# A nanobody at the C-terminal helix of a RelE/StbE interferase

A phenylalanine sits in a helix near the C-terminus of the mRNA interferase RelE/StbE from Alicyclobacillus. Its ring, with neighboring aliphatic side chains and a nearby loop, formed the site for a designed nanobody. Structures and binding outcomes alike were computed, and nothing was measured.

Target sequence: MSDLIERLNQTLSEYGVEVRFSRRANQDFKSYGKGEKINILAMLTLQAKKGPLLKPDGNGTPLHKELAGFAKIKHKDLSLRIVYRPRQNNGRVIMEVIAIGPRDKDEVYRMAVRRLIEFFGEMDK

Starting nanobody: QVQLVESGGGLVQAGGSLRLSCTASGYGIIVIIMAWYRQAPGKERELVAAIDSAGDTKYADSVKGRFTISRDNTKNTVSLQMDSLKPEDTAVYYCNAIVFLRGRYVNGRFWGQGTQVTVSS

Co-folded model of the target and the binder:
């Protein structure tokens, strides 16, 4: 986990939330420039404050079919989308990020679907 | 609430074939991934093969080209065709599923009881 994500999680602790990137999601994050990284962290922070569990228990916008159990984060003005799975653990919520990608052509959702087997093998160890 | 029922294990000579089958059942479920794991005595449980609902697959290197995983989404059934079996394939084989539980809005991981596969030389 990078220093940026560790600092984010220190901040999110007061909301009872932790963010974890899968290996592939961490690669996505690293591929962005400084400005985009700041935007991604802000999107994650806002979602954590709103309550990351899936609607209706939280404010996570649910995905369906192959991505049942996952949520999306969109930004009105940014061409970025984040896909994560909320998971409860001892009264805390873990936002497990599977993909960060462009808005265009629903690419981030196809990225997430292709990563499912690796993601569950990694996150459920 | 979610049940995985396995079948197809047994004793076979080296070079032979077996077909494992597993069906996932439960109320209000969406089966995301189905997989086979195995555990030999004194070793850790390892992934053998996995398949998602879109048909994407993953295999352990040790079984590539010999084992084939397939899935019937209408029955939530996964099969593992095991050809060219070796004594090293001897293990308990476990069905595994990642399932979304509609009533709880979460994914869960579920295991079968396991079926013995023994490959004699």
């Amino acid at each position: 986990m990078s220093d940026l994500i560790e600092r984010l999680n220190q901040t999110l602790s007061e909301y009872g939330v932790e963010v974890r990137f899968s290996r592939r999601a961490n690669q996505d994050f690293k591929s962005y420039g400084k400005g985009e990284k700041i935007n991604i962290l802000a999107m994650l922070t806002l979602q954590a404050k709103k309550g990351p569990l899936l609607k209706p228990d939280g404010n996570g916008t649910p995905l369906h079919k192959e991505l049942a159990g996952f949520a999306k984060i969109k930004h009105k003005d940014l061409s970025l989308r984040i896909v994560y799975r909320p998971r409860q653990n001892n009264g805390r919520v873990i936002m497990e990020v599977i993909a960060i990608g462009p808005r265009d052509k629903d690419e981030v959702y196809r990225m997430a679907v292709r990563r499912l087997i690796e993601f569950f093998g990694e996150m459920d160890k | 609430q979610v049940q995985l029922v396995e079948s197809g294990g047994g004793l076979v000579q080296a070079g032979g074939s077996l077909r494992l089958s597993c069906t996932a059942s439960g109320y209000g479920i969406i089966v995301i991934i189905m997989a086979w794991y195995r555990q030999a005595p004194g070793k850790e449980r390892e992934l053998v093969a996995a398949i998602d609902s879109a048909g994407d697959t993953k295999y352990a290197d040790s079984v590539k080209g010999r084992f084939t995983i397939s899935r019937d989404n209408t029955k939530n059934t996964v099969s593992l065709q095991m050809d060219s079996l070796k004594p090293e394939d001897t293990a308990v084989y476990y069905c595994n599923a990642i399932v979304f539980l509609r009533g709880r809005y979460v994914n869960g991981r579920f295991w079968g009881q396991g079926t013995q596969v023994t490959v004699s030389s």

Residues are numbered sequentially along each chain, not by an antibody scheme. Each step made one nanobody mutation in the parent sequence, the best design up to that point. Only predicted improvements were carried forward.

## Step 1: R109Y

In CDR3, R109 made a hydrogen bond to the backbone of target F120 and a salt bridge with target D124. For the nanobody carrying R109Y, association was predicted to be strongly disfavored relative to the parent sequence. Tyrosine merely rested against D124, and losing the charge pairing and hydrogen bond together probably explained the cost.

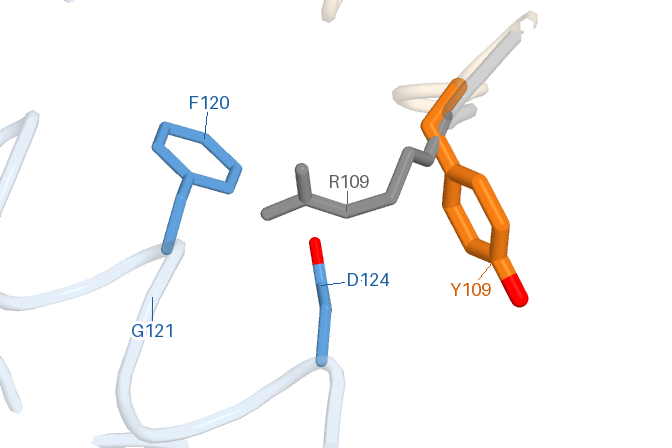
R109Y beside target F120, G121 and D124, with the old side chain gray, the new one orange and target residues blue. These views use one predicted model apiece and draw its polar contacts as dashes; the description keeps to bonds found in a majority of the models.

## Step 2: F100L

The ring of F100, in CDR3, lay against target loop residues A68 and G69. The predicted effect of F100L on affinity was highly detrimental. The variant could not be placed reliably. Alanine and glycine leave the backbone accessible, and a flat ring may have covered it better than a branched chain could.

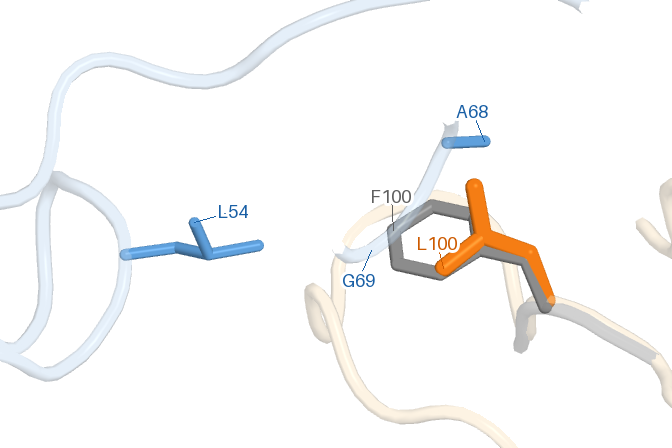
F100L, laid onto the earlier design's pose, with target L54, A68 and G69.

## Step 3: N107R

N107, also in CDR3, hydrogen-bonded to the backbone of target A68 and touched R85 and F120. Within the binding region, N107R was predicted to disfavor binding strongly. No dependable binding arrangement emerged. Arginine may have been too long to keep the hydrogen bond, and would have brought positive charge close to target R85.

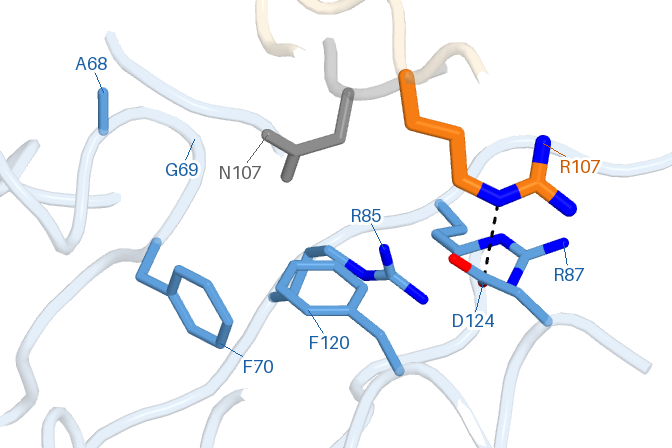
N107R with target A68, G69, F70, R85, R87, F120 and D124.

## Step 4: I98L

I98 of CDR3 leaned on target F120. Next to the parent sequence, the I98L variant was predicted to bind far worse. Its position on the target was uncertain. Leucine is as large as isoleucine but branches one carbon farther out, so shape was the likely problem.

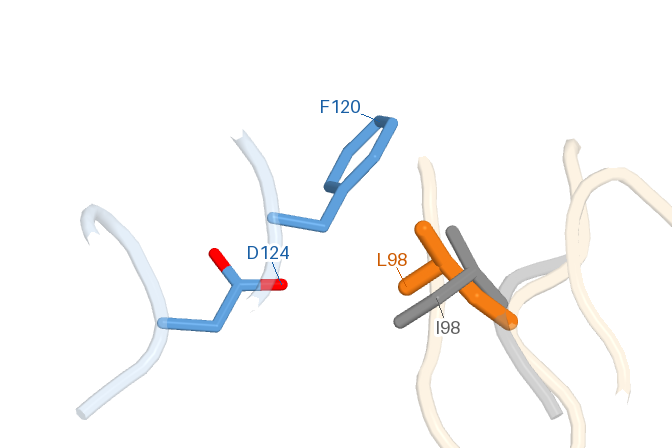
I98L with target F120 and D124.

## Step 5: N107W

N107W replaced the small amide that bonded to the target's A68 backbone between R85 and F120. With this mutation, modelled association was heavily disfavored relative to the parent sequence. The prediction settled on no reliable complex, perhaps because the bulky indole could not reproduce asparagine's hydrogen bond.

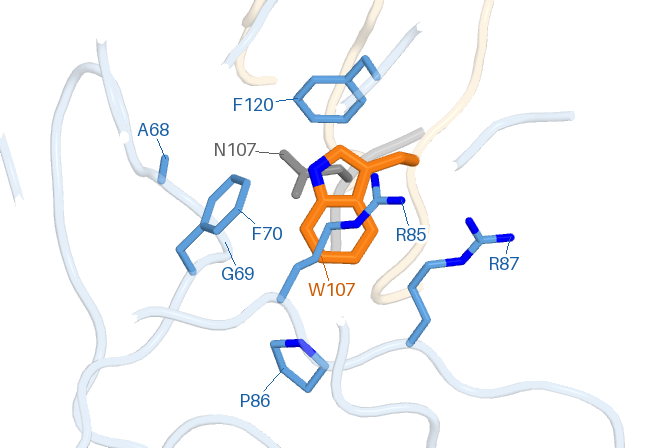
N107W with target A68, G69, F70, R85, P86, R87 and F120.

## Step 6: N107H

N107H put an imidazole in place of the same asparagine, which touched target A68, R85 and F120. The expected effect on affinity was beneficial, and the variant became the parent sequence. Histidine kept the A68 hydrogen bond and the R85 and F120 contacts while adding target G69 and F70, although nanobody Y105 lost touch with target P56. A ring nitrogen of histidine can sit about where asparagine's amide nitrogen does, which probably allowed broader packing with the same polar anchor.

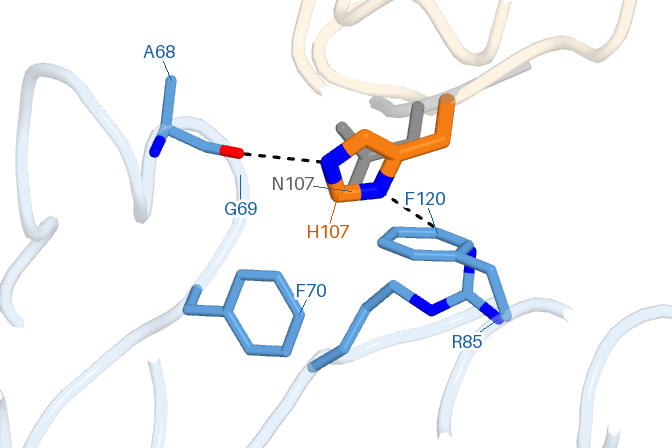
N107H with target A68, G69, F70, R85 and F120.

## Step 7: I32L

In CDR1, I32 only grazed target K65, E66, A68, L116 and F120. I32L was predicted to have a neutral influence on binding and was not retained. Leucine settled against F120, but this exchange of similar hydrocarbons apparently added little.

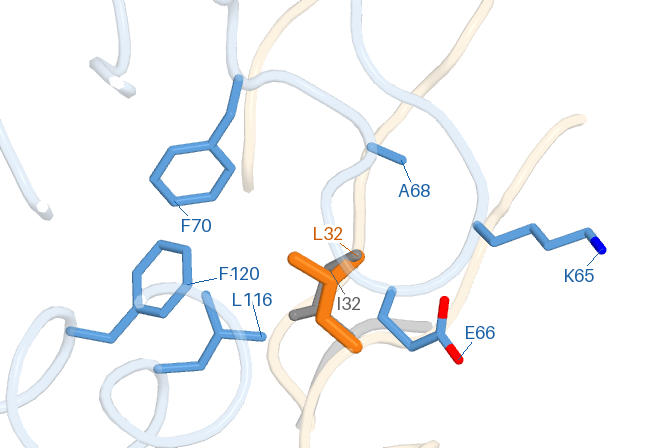
I32L with target K65, E66, A68, F70, L116 and F120.

## Step 8: I32Y

I32Y placed a phenol where isoleucine had brushed the target's K65, E66 and A68 on the loop and L116 and F120 on the helix. Compared with the parent sequence, this variant was predicted to bind much worse. It had no trustworthy placement. Since leucine was tolerated, the space may have been too confined for a long, rigid ring.

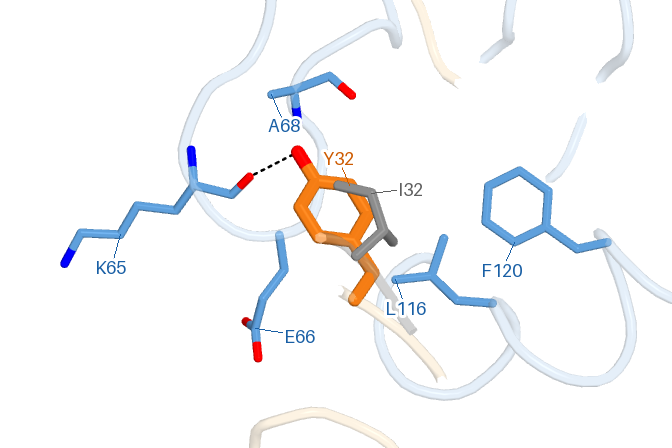
I32Y with target K65, E66, A68, L116 and F120.

## Step 9: D52L

D52 of CDR2 sat against target I117, a carboxylate beside a hydrocarbon. For the D52L nanobody, predicted association was on par with the parent sequence, which stayed in place. Leucine touched target V113, L116 and I117. Nanobody I32 gained contact with target E66, and S53 and the backbone of A54 formed hydrogen bonds to it, while nanobody I30 left target A68. The richer contacts did not explain the unchanged outcome.

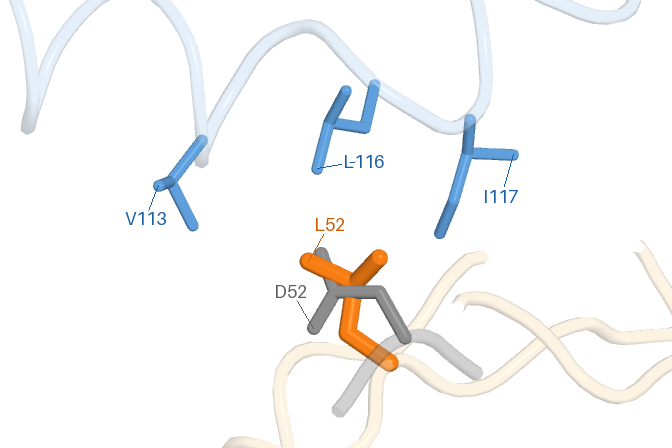
D52L with target V113, L116 and I117.

## Step 10: I98V

I98V removed one carbon from the isoleucine that met target F120. No appreciable effect on affinity was expected, and I98 was kept. Valine still reached F120. It shares isoleucine's branch at the β-carbon, which leucine lacks, suggesting that branching mattered more than length here.

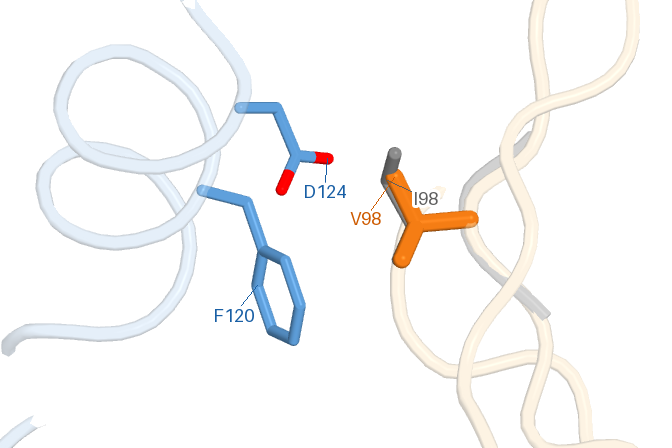
I98V with target F120 and D124.

## Step 11: A50G

The methyl group of A50, in CDR2, rested on target I117. A50G was predicted to disfavor binding. Glycine scarcely reached I117, so the mutation probably left a small void in the hydrophobic interface, and it may also have loosened the backbone.

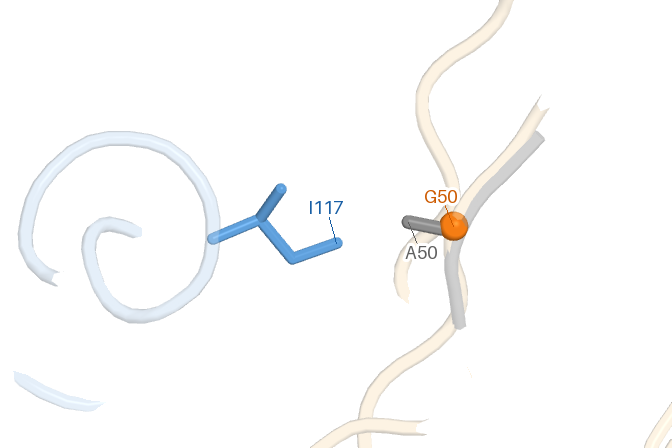
A50G with target I117.

## Step 12: F100L

F100L was tried again, now with H107 present and F100 touching target L54, A68 and G69. Next to the parent sequence, the variant was predicted to bind far worse. Leucine held only A68. Nanobody Y105 gained contact with target L54, while I30 lost target A68. The reduced coverage supported the idea that this loop suited a broad ring.

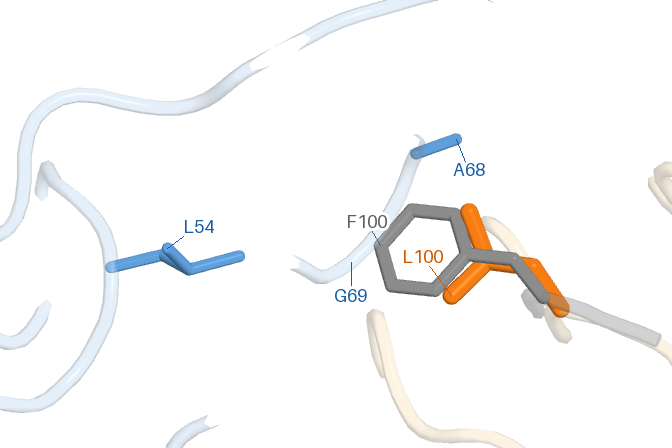
F100L with target L54, A68 and G69.

## Step 13: D52T

D52T exchanged the aspartate beside target I117 for a small, neutral residue. Association was predicted to be favored over the parent sequence, and this variant took its place. Threonine kept the I117 contact, and nanobody A54 came to rest on target E66. Removing a charge from a nonpolar surface may have helped, but leucine had also done so without gain. Threonine's compact shape or its hydroxyl may therefore have mattered, though the contacts did not settle this.

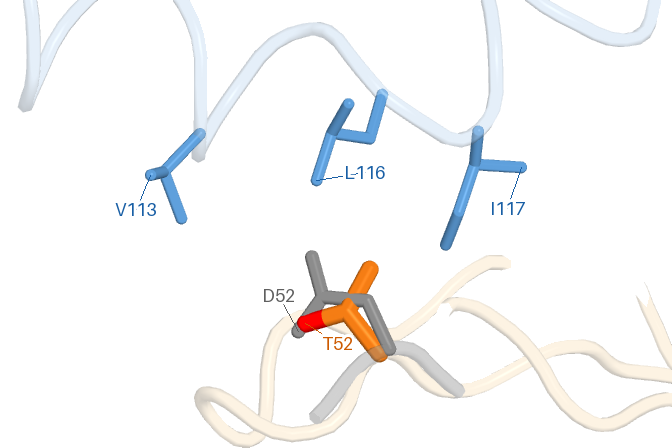
D52T with target V113, L116 and I117.

## Step 14: H107W

H107 bonded to the backbone of target A68 and lay among G69, F70, R85 and F120. The computed effect of H107W on affinity was detrimental. Tryptophan touched all these residues but lost the hydrogen bond, and nanobody F100 slipped off target L54. A larger aromatic surface apparently could not replace a well-placed polar contact.

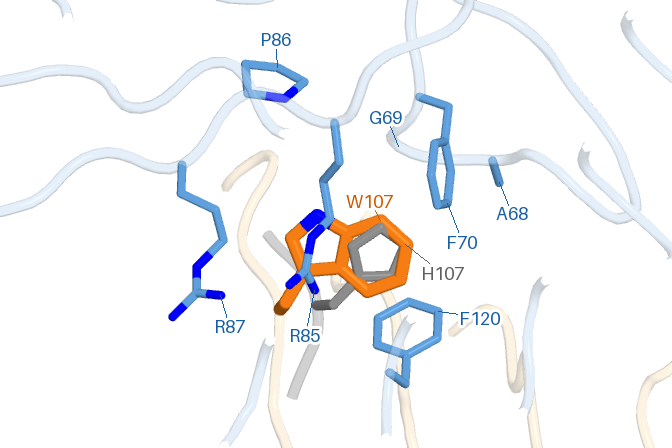
H107W with target A68, G69, F70, R85, P86, R87 and F120.

## Step 15: D56V

D56 of CDR2 lay against target R114. The modelled influence of D56V on binding was neutral, so aspartate remained. Valine only skimmed target V113, R114 and I117, suggesting that this peripheral contact contributed little despite the opposite charges.

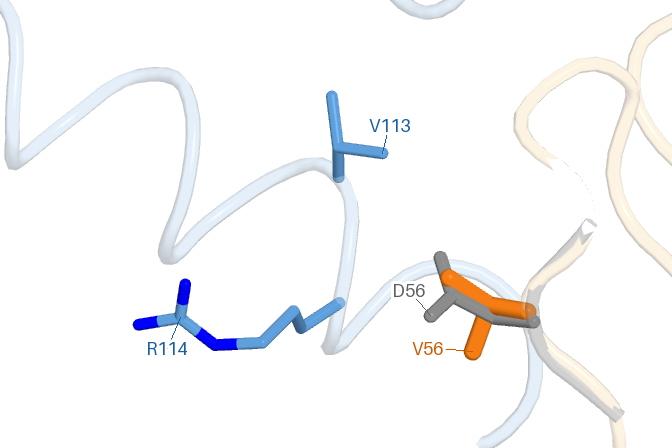
D56V with target V113 and R114.

## Step 16: I32L

I32L was revisited with T52 present, where I32 still lightly brushed target K65, E66, A68, L116 and F120. The variant was predicted to bind about as well as the parent sequence and was set aside. Leucine again met F120, and the position appeared indifferent between the two isomers.

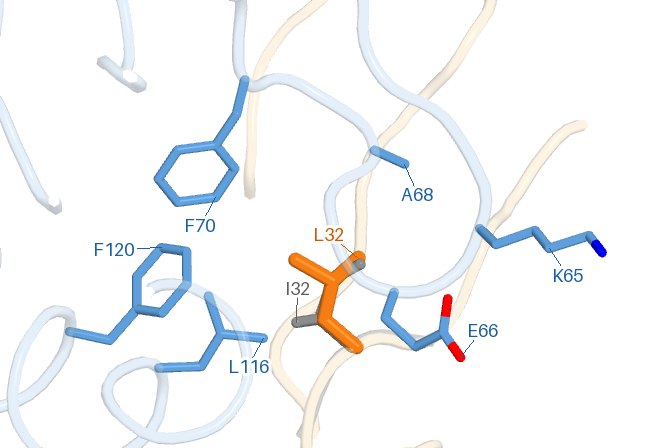
I32L with target K65, E66, A68, F70, L116 and F120.

## Step 17: G103L

G103, in CDR3, had no lasting contact with the target. With G103L, computed association was on par with the parent sequence, and glycine stayed. Leucine found no steady partner either, probably because the position lay away from the target surface.

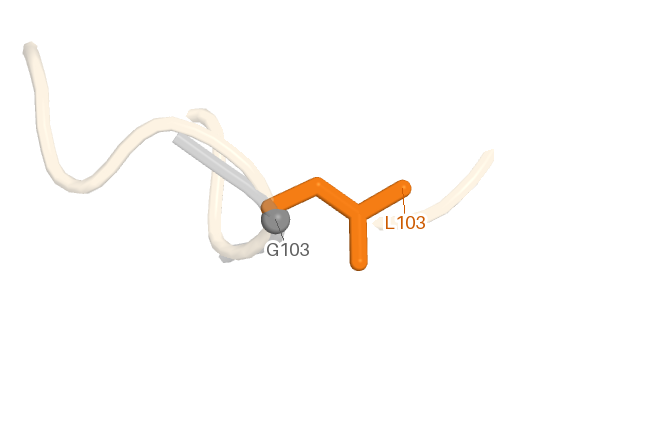
G103L, with no target residue close enough to be drawn.

## The design with N107H and D52T

The best design carried N107H and D52T. It was predicted to bind far better than the starting nanobody, with a confidently modelled interface.

Final nanobody: QVQLVESGGGLVQAGGSLRLSCTASGYGIIVIIMAWYRQAPGKERELVAAITSAGDTKYADSVKGRFTISRDNTKNTVSLQMDSLKPEDTAVYYCNAIVFLRGRYVHGRFWGQGTQVTVSS

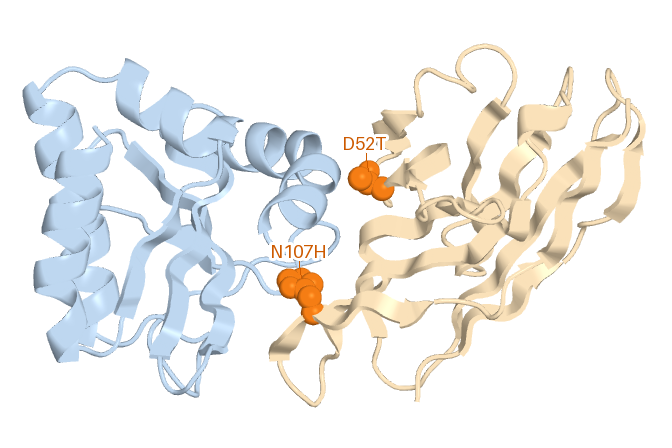
The whole final complex, with the target pale blue, the nanobody pale orange and the side chains that differ from the start as orange spheres.

## What the predictions favored

On the target's helix, the predictions favored closely fitted nonpolar side chains. Nanobody I33 spanned L116, I117 and F120, and K58 also touched I117, though neither was varied. Position 98 needed a β-branched residue, isoleucine or valine, against F120. Beside I117, alanine was preferred to glycine at 50, and threonine to aspartate or leucine at 52.

On the target's loops, they favored phenylalanine at nanobody position 100, covering L54, A68 and G69. Position 107 called for a compact hydrogen-bonding side chain, with histidine the best tried, to engage the A68 backbone beside F70, R85 and F120. Arginine was preferred to tyrosine at 109 in the starting design, although its contacts were not among those of the final model.

The substitutions to avoid were leucine at 98 or 100, arginine or tryptophan at 107, tyrosine at 32 or 109, and glycine at 50. Aliphatic replacements at 32, 56 and 103 brought no predicted gain. Overall, the predictions favored matching shape and a preserved backbone hydrogen bond over added bulk.